Student: The target is a DUF6973 domain-containing protein from Hafnia, with this sequence: MGLLQQFDMLSESEKLFVASNPYSAPVIRFSADEATQKTIQIFGHNGHNDMSDAFRHCYFAALLSRDLGYYDALDYLNAHERFPNNPREEKRMDMANNYVGADIGQTQRPNHELAELCLKAAQGGRLVHF

The starting nanobody, numbered sequentially along its chain, is: EVQLVESGGGLVQPGGSLRLSCAASGSISSILAAAWYRQAPGKGRELVAGITDRGSTKYADSVKGRFTISRDNAKNTLYLQMNSLRPEDTAVYYCAFLVLDSEENLIPHYWGQGTLVTVSS

Computed backbone of the complex, before any changes:
Amino acid sequence: MGLLQQFDMLSESEKLFVASNPYSAPVIRFSADEATQKTIQIFGHNGHNDMSDAFRHCYFAALLSRDLGYYDALDYLNAHERFPNNPREEKRMDMANNYVGADIGQTQRPNHELAELCLKAAQGGRLVHF
Amino acid sequence: EVQLVESGGGLVQPGGSLRLSCAASGSISSILAAAWYRQAPGKGRELVAGITDRGSTKYADSVKGRFTISRDNAKNTLYLQMNSLRPEDTAVYYCAFLVLDSEENLIPHYWGQGTLVTVSS
Repeated sequence: MGLLQQFDMLSESEKLFVASNPYSAPVIRFSADEATQKTIQIFGHNGHNDMSDAFRHCYFAALLSRDLGYYDALDYLNAHERFPNNPREEKRMDMANNYVGADIGQTQRPNHELAELCLKAAQGGRLVHF
Repeated sequence: EVQLVESGGGLVQPGGSLRLSCAASGSISSILAAAWYRQAPGKGRELVAGITDRGSTKYADSVKGRFTISRDNAKNTLYLQMNSLRPEDTAVYYCAFLVLDSEENLIPHYWGQGTLVTVSS
């Protein structure tokens, strides 16, 4: 039952990015799943606009930046945030956290170390949340 | 198993036109996006054009205004109309589909043998 709902959530730019970078699809899928699972492991929930959301964006961006490269990761993340009806203030917050994560991903560390760096960023006030 | 088949290539003079087609040889459920790529001899494969299920498009700068990507949703067929062809458009052209399968996985289907376009006097 989630197939049709997920089509409505994907931005047109995101679809074009993946079609234009076909080797990126498995990286994006695995990174999204990993970021969600780690968020639930650390925070006990997968929230919206709270610190768990800020961490998830940071960690997802870090995984993509490490595995796709900094510029391709940001291109994808910009496209991802253009989904329909994304409130302007939430987009700004999400992109701020994406930039922090993309910087962290350049350290080229294993998943758990990237997650620790993103968690430290959240705890140290470097991430934006409501 | 799905196989993509490109067709419509050929020899054409500069300034001429060709229309390429890409069809799937098996069942495909939901195509989210599709793209044309090309590869000239001795070069890497590059994006030519992409299109989404809702009709949003993207073109390489070198082909904007000359090429038009389109799709026939009823037949799951992708097209590339190539006008004002130039010798630098000479390449093997390939297609790819991005599909969402029944388990919500994003599955790329990569190109077949390709179709050769030669633009020469």

How does it sit?

Tutor: All structures and binding changes here are computed, not measured. CDR2 lies against the target's helical Glu12, Lys15 and Leu16. Framework Tyr37 hydrogen-bonds to the backbone of target Ala19 and rests on Pro22, while binder Leu32 and Leu100 meet Phe7 in a target loop.

Student: Binder Gly55 and Thr57 only graze target Glu12 and Leu16, respectively. What do G55F and T57Y do?

Tutor: Predicted binding is weaker, with no reliable pose. The rings may crowd the helix, or CDR2 may need glycine's flexibility. The starting design remains the parent, the best so far.

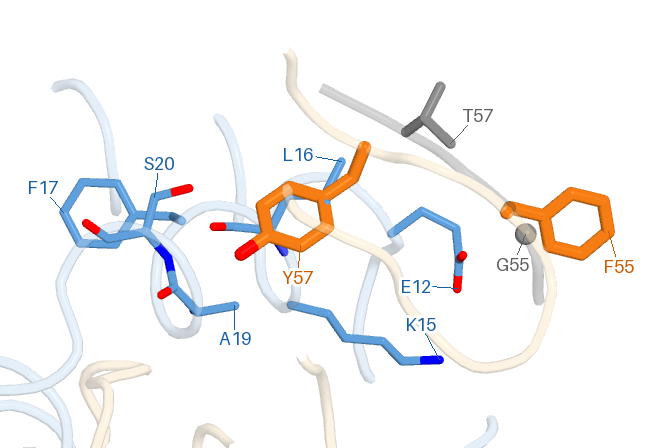
G55F and T57Y overlaid on the parent's pose, with old side chains gray, new ones orange, and target residues, including Glu12 and Leu16, blue. Each close-up shows one of several predicted models, with close polar atoms joined by dashes; a bond that most other predictions lack is treated as absent in the text.

Student: In CDR3, Leu100 touches target Phe7, and Leu106 has no steady partner. What about L100I with L106W?

Tutor: Predicted binding hardly moves, so the parent stays. Ile100 keeps Phe7, and Trp106 reaches target Leu4, Leu10, Val18, Ala25 and Ile28. Why that hydrophobic contact brings no gain is unclear.

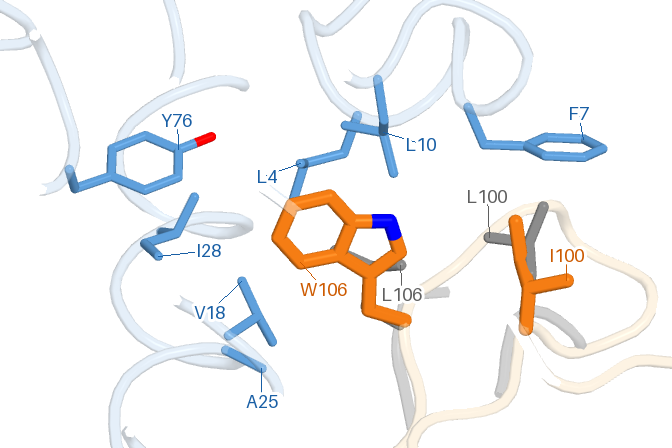
L100I and L106W near target Phe7, Leu10, Val18 and Ile28.

Student: And L32Q with G50R? Leu32 leans on target Phe7, and Gly50 brushes target Leu16.

Tutor: The pair is predicted to weaken binding and is dropped. No dependable pose emerges. Glutamine may suit Phe7 poorly, or arginine may lack room.

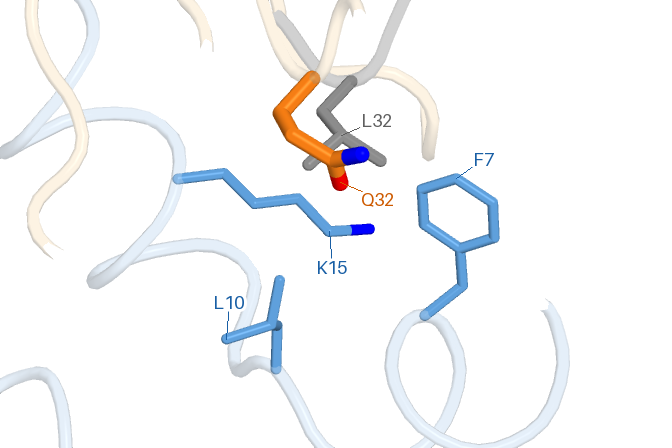
L32Q overlaid on the parent's pose near target Phe7, Leu10 and Lys15.

Student: Thr52 hydrogen-bonds to target Glu12 and nestles against Lys15 and Leu16. How does T52Y fare?

Tutor: It is predicted to be harmful and is set aside. Its placement is uncertain; tyrosine is probably too large for threonine's niche.

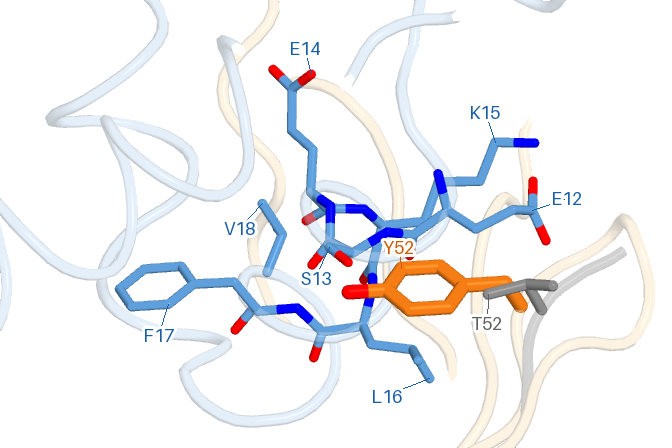
T52Y overlaid on the parent's pose beside target Glu12, Lys15 and Leu16.

Student: Ile107 has no steady contact, and Pro108 skims target Pro22 and Ala25. What comes of I107L and P108K?

Tutor: Predicted binding is stronger, making this candidate the parent. Leu107 meets target Phe7 and Ala25, while Lys108 has no steady partner. Binder Leu100 gains target Asp8, and Glu104 and Asn105 form backbone-involving hydrogen bonds with target Arg29 and Gln5, respectively. CDR3 seems to settle better, through either change or both.

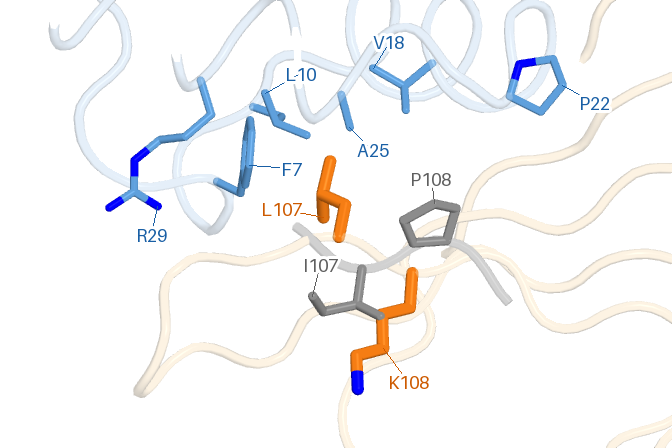
I107L and P108K near target Phe7, Pro22 and Ala25.

Student: Ser56 hydrogen-bonds to target Glu12. His109 lies against target Val18 and Pro22, bonding to both backbones. What about S56R with H109Y?

Tutor: They are predicted to be harmless, but aren't adopted. Arg56 touches Glu12 and Leu16 without the hydrogen bond. Tyr109 loses the Pro22 bond but adds contact with Ala19, so gains and losses may cancel.

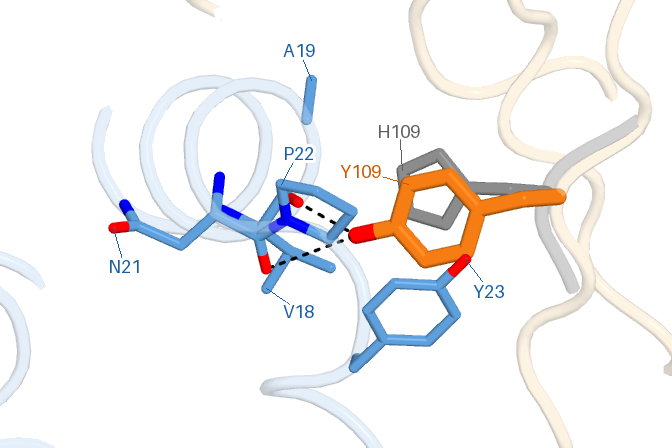
H109Y beside target Val18, Ala19 and Pro22.

Student: Suppose the same histidine changes by H109K, along with G55V at the glycine grazing target Glu12?

Tutor: Predicted binding is much weaker, without a trustworthy pose, and the parent stands. Lysine may be a poor substitute for a ring here. Gly55 has also been replaced in an earlier weaker candidate, so either could be responsible.

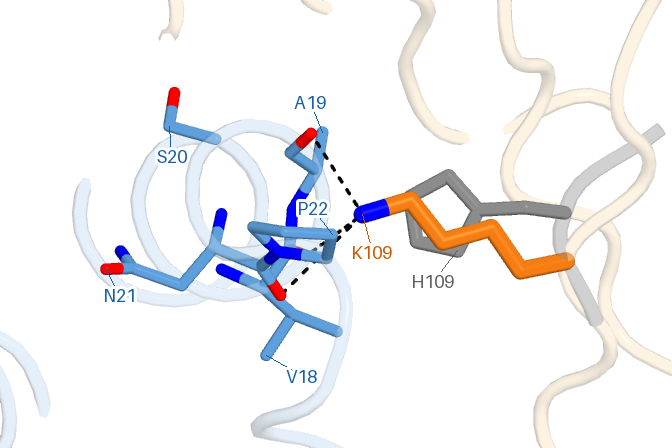
H109K near target Val18, Ala19 and Pro22.

Student: What does G50A do alone, where glycine brushes target Leu16?

Tutor: It is predicted to strengthen binding and joins the parent. Ala50 lightly touches target Leu16 and Ala19, though binder Asn105 loses target Gln6. A methyl may fill a gap too small for arginine, or steady the strand.

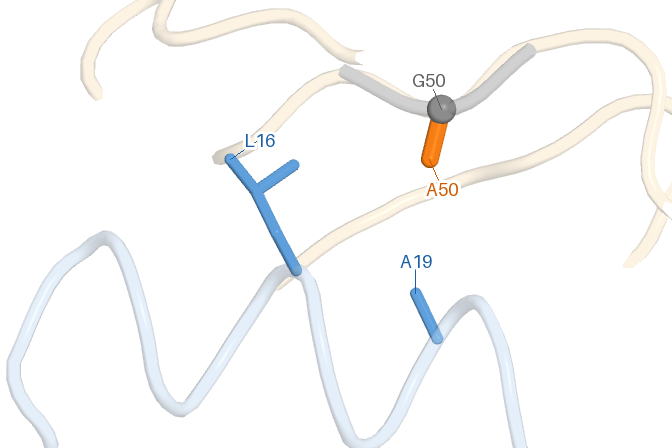
G50A beside target Leu16 and Ala19.

Student: And T52R, replacing the threonine bonded to target Glu12?

Tutor: This is predicted to weaken binding sharply and is discarded. The nanobody adopts a different pose, with Arg52 bonding to the backbone of target Ser20 and touching Pro22 and Tyr23. Despite Glu12's opposite charge, arginine apparently cannot fit the original niche.

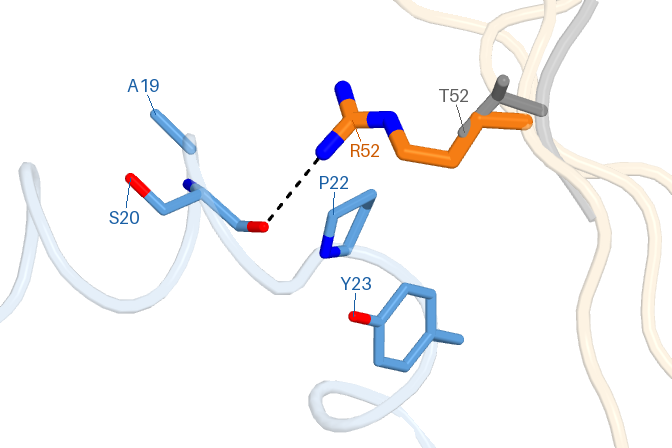
T52R near target Ser20, Pro22 and Tyr23, with the parent overlaid on the new pose.

Student: Beside that threonine, Asp53 forms a salt bridge with target Lys15, close to the like-charged Glu12. What about T52L with D53E?

Tutor: Predicted binding is weaker, so neither is kept. The pose shifts: Leu52 retains Lys15 and Leu16 but loses Glu12, and Glu53 has no steady contact. These polar links probably depend on short side chains.

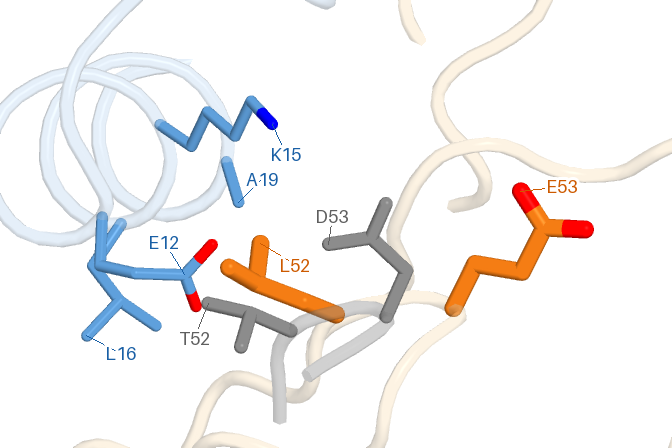
T52L and D53E near target Glu12, Lys15 and Leu16.

Student: Ser56 bonds to target Glu12, and Leu107 now touches target Phe7, Val18 and Ala25. How do S56P and L107M fare?

Tutor: Together they are predicted to be harmful, and the parent stays. Pro56 touches Glu12 without bonding, Met107 keeps only Val18, and binder Leu100 loses target Asp8. The Arg56 candidate tolerates losing that bond, so poorer packing at 107 or proline's rigidity seems likelier.

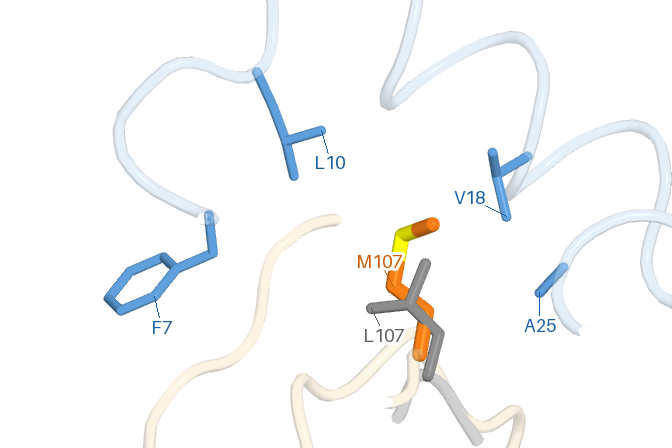
L107M near target Phe7, Val18 and Ala25.

Student: Leu98 rests on target Val18, and His109 bonds to the backbones of Val18 and Pro22. What follows from L98I and H109W?

Tutor: The pair is predicted to be helpful and becomes the parent. Ile98 meets target Ala19 instead. Trp109 covers Ala19 and Pro22, keeping the Pro22 bond, and binder Asn105 regains target Gln6. A broad ring that donates a hydrogen bond plausibly suits this surface, though Ile98 may contribute too.

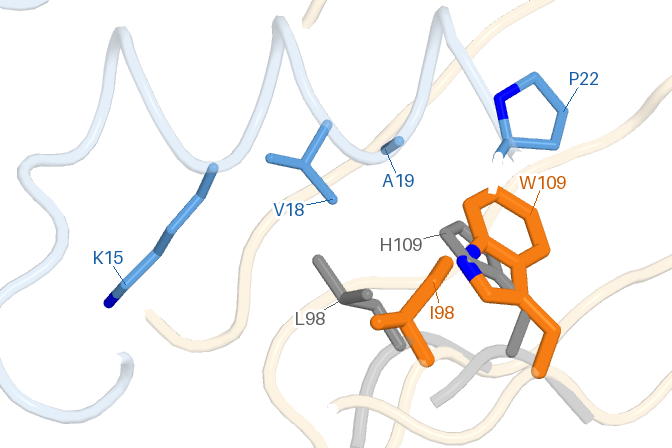
L98I and H109W beside target Val18, Ala19 and Pro22.

Student: With Ile98 against target Ala19, what does I98K do?

Tutor: Predicted binding is far weaker, and isoleucine stays. No convincing pose is found, probably because burying a charge against this nonpolar patch is costly.

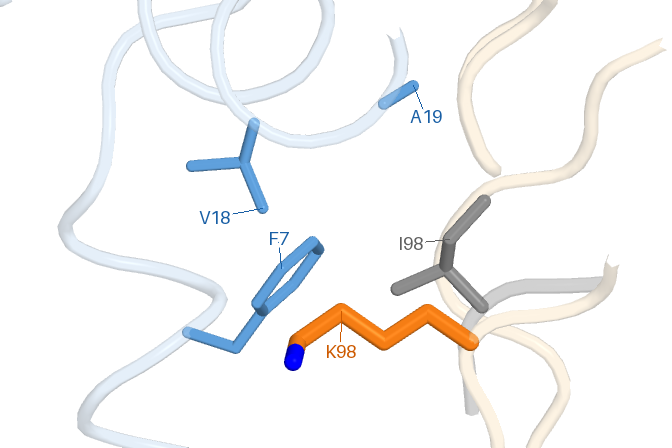
I98K near target Phe7, Val18 and Ala19.

Student: Asn105 bonds to the backbones of target Gln5 and Phe7, touches Gln6, and bonds through its own backbone to Arg29. Lys108 has no steady partner. What about N105D with K108P?

Tutor: Predicted binding is about the same, leaving the parent in place. Asp105 keeps Gln6 and the Phe7 bond, apparently trading the other bonds for a salt bridge with Arg29. Binder Trp111 loses target Pro22. Pro108 makes no steady contact either, suggesting Lys108 matters little.

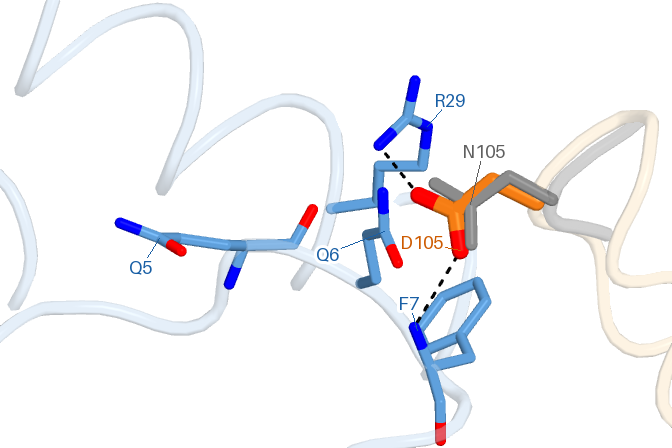
N105D among target Gln5, Gln6, Phe7 and Arg29.

Student: Arg54 lies against target Glu12. What if R54F accompanies N105T, at the asparagine bonded to the target's loop?

Tutor: They are predicted to weaken binding and aren't retained. Phe54 still touches Glu12, but offers no complementary charge. Thr105 bonds to target Arg29 and touches Leu4, yet loses the Gln5 and Phe7 bonds. Either loss could explain it.

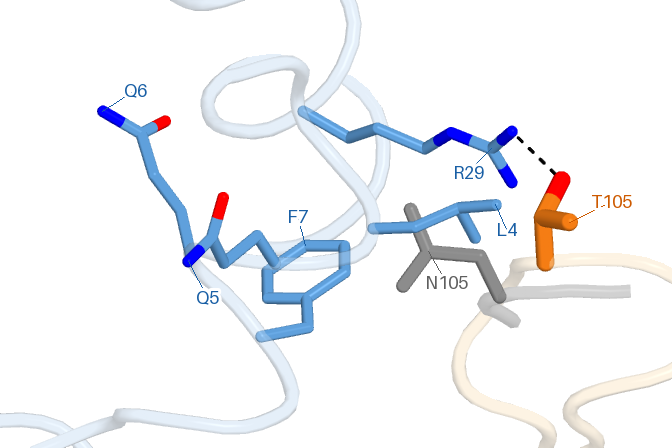
N105T near target Leu4, Gln5, Phe7 and Arg29.

Student: And N105D at that same asparagine, paired with A34M, where alanine has no steady target contact?

Tutor: No real difference in binding is predicted, so the parent is unchanged. Met34 finds no steady partner. Asp105 again keeps the Phe7 bond and pairs with target Arg29, while binder Trp111 loses target Pro22. It again looks like an even trade.

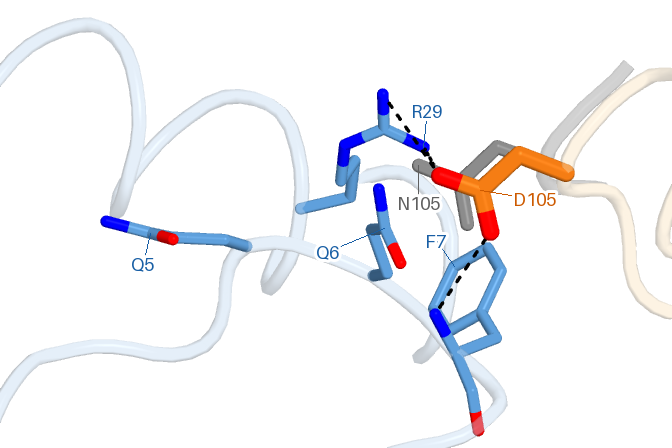
N105D beside target Gln5, Gln6, Phe7 and Arg29.

Student: Which design is best overall?

Tutor: The one carrying G50A, L98I, I107L, P108K and H109W. Its predicted binding is much stronger than the starting design's, with moderate confidence in the interface. Its sequence is: EVQLVESGGGLVQPGGSLRLSCAASGSISSILAAAWYRQAPGKGRELVAAITDRGSTKYADSVKGRFTISRDNAKNTLYLQMNSLRPEDTAVYYCAFIVLDSEENLLKWYWGQGTLVTVSS

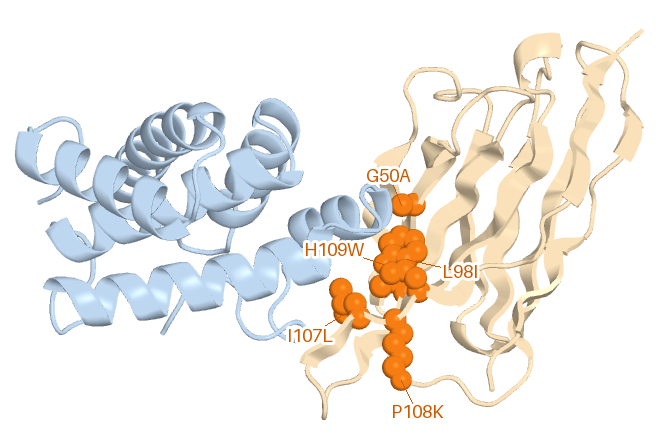
The final complex, with the target pale blue, the binder pale orange, and side chains differing from the start as orange spheres.

Student: So what does this target want from a binder?

Tutor: Against the target's Glu12, Lys15 and Leu16, the predictions favor compact residues: binder Ala50, hydrogen-bonding Thr52 and salt-bridging Asp53, with Gly55 left alone. Across the target's Phe7, Val18, Ala19, Pro22 and Ala25, they favor nonpolar packing from Ile98, Leu100, Leu107 and Trp109, alongside framework Tyr37 and its backbone bond. At binder position 105, asparagine or aspartate can link the target's Phe7 backbone and Arg29.

They disfavor bulk at 52 and lysine at 98. Less certainly, since these come in paired changes, they disfavor arginine at 50, lysine at 109, proline at 56 and methionine at 107.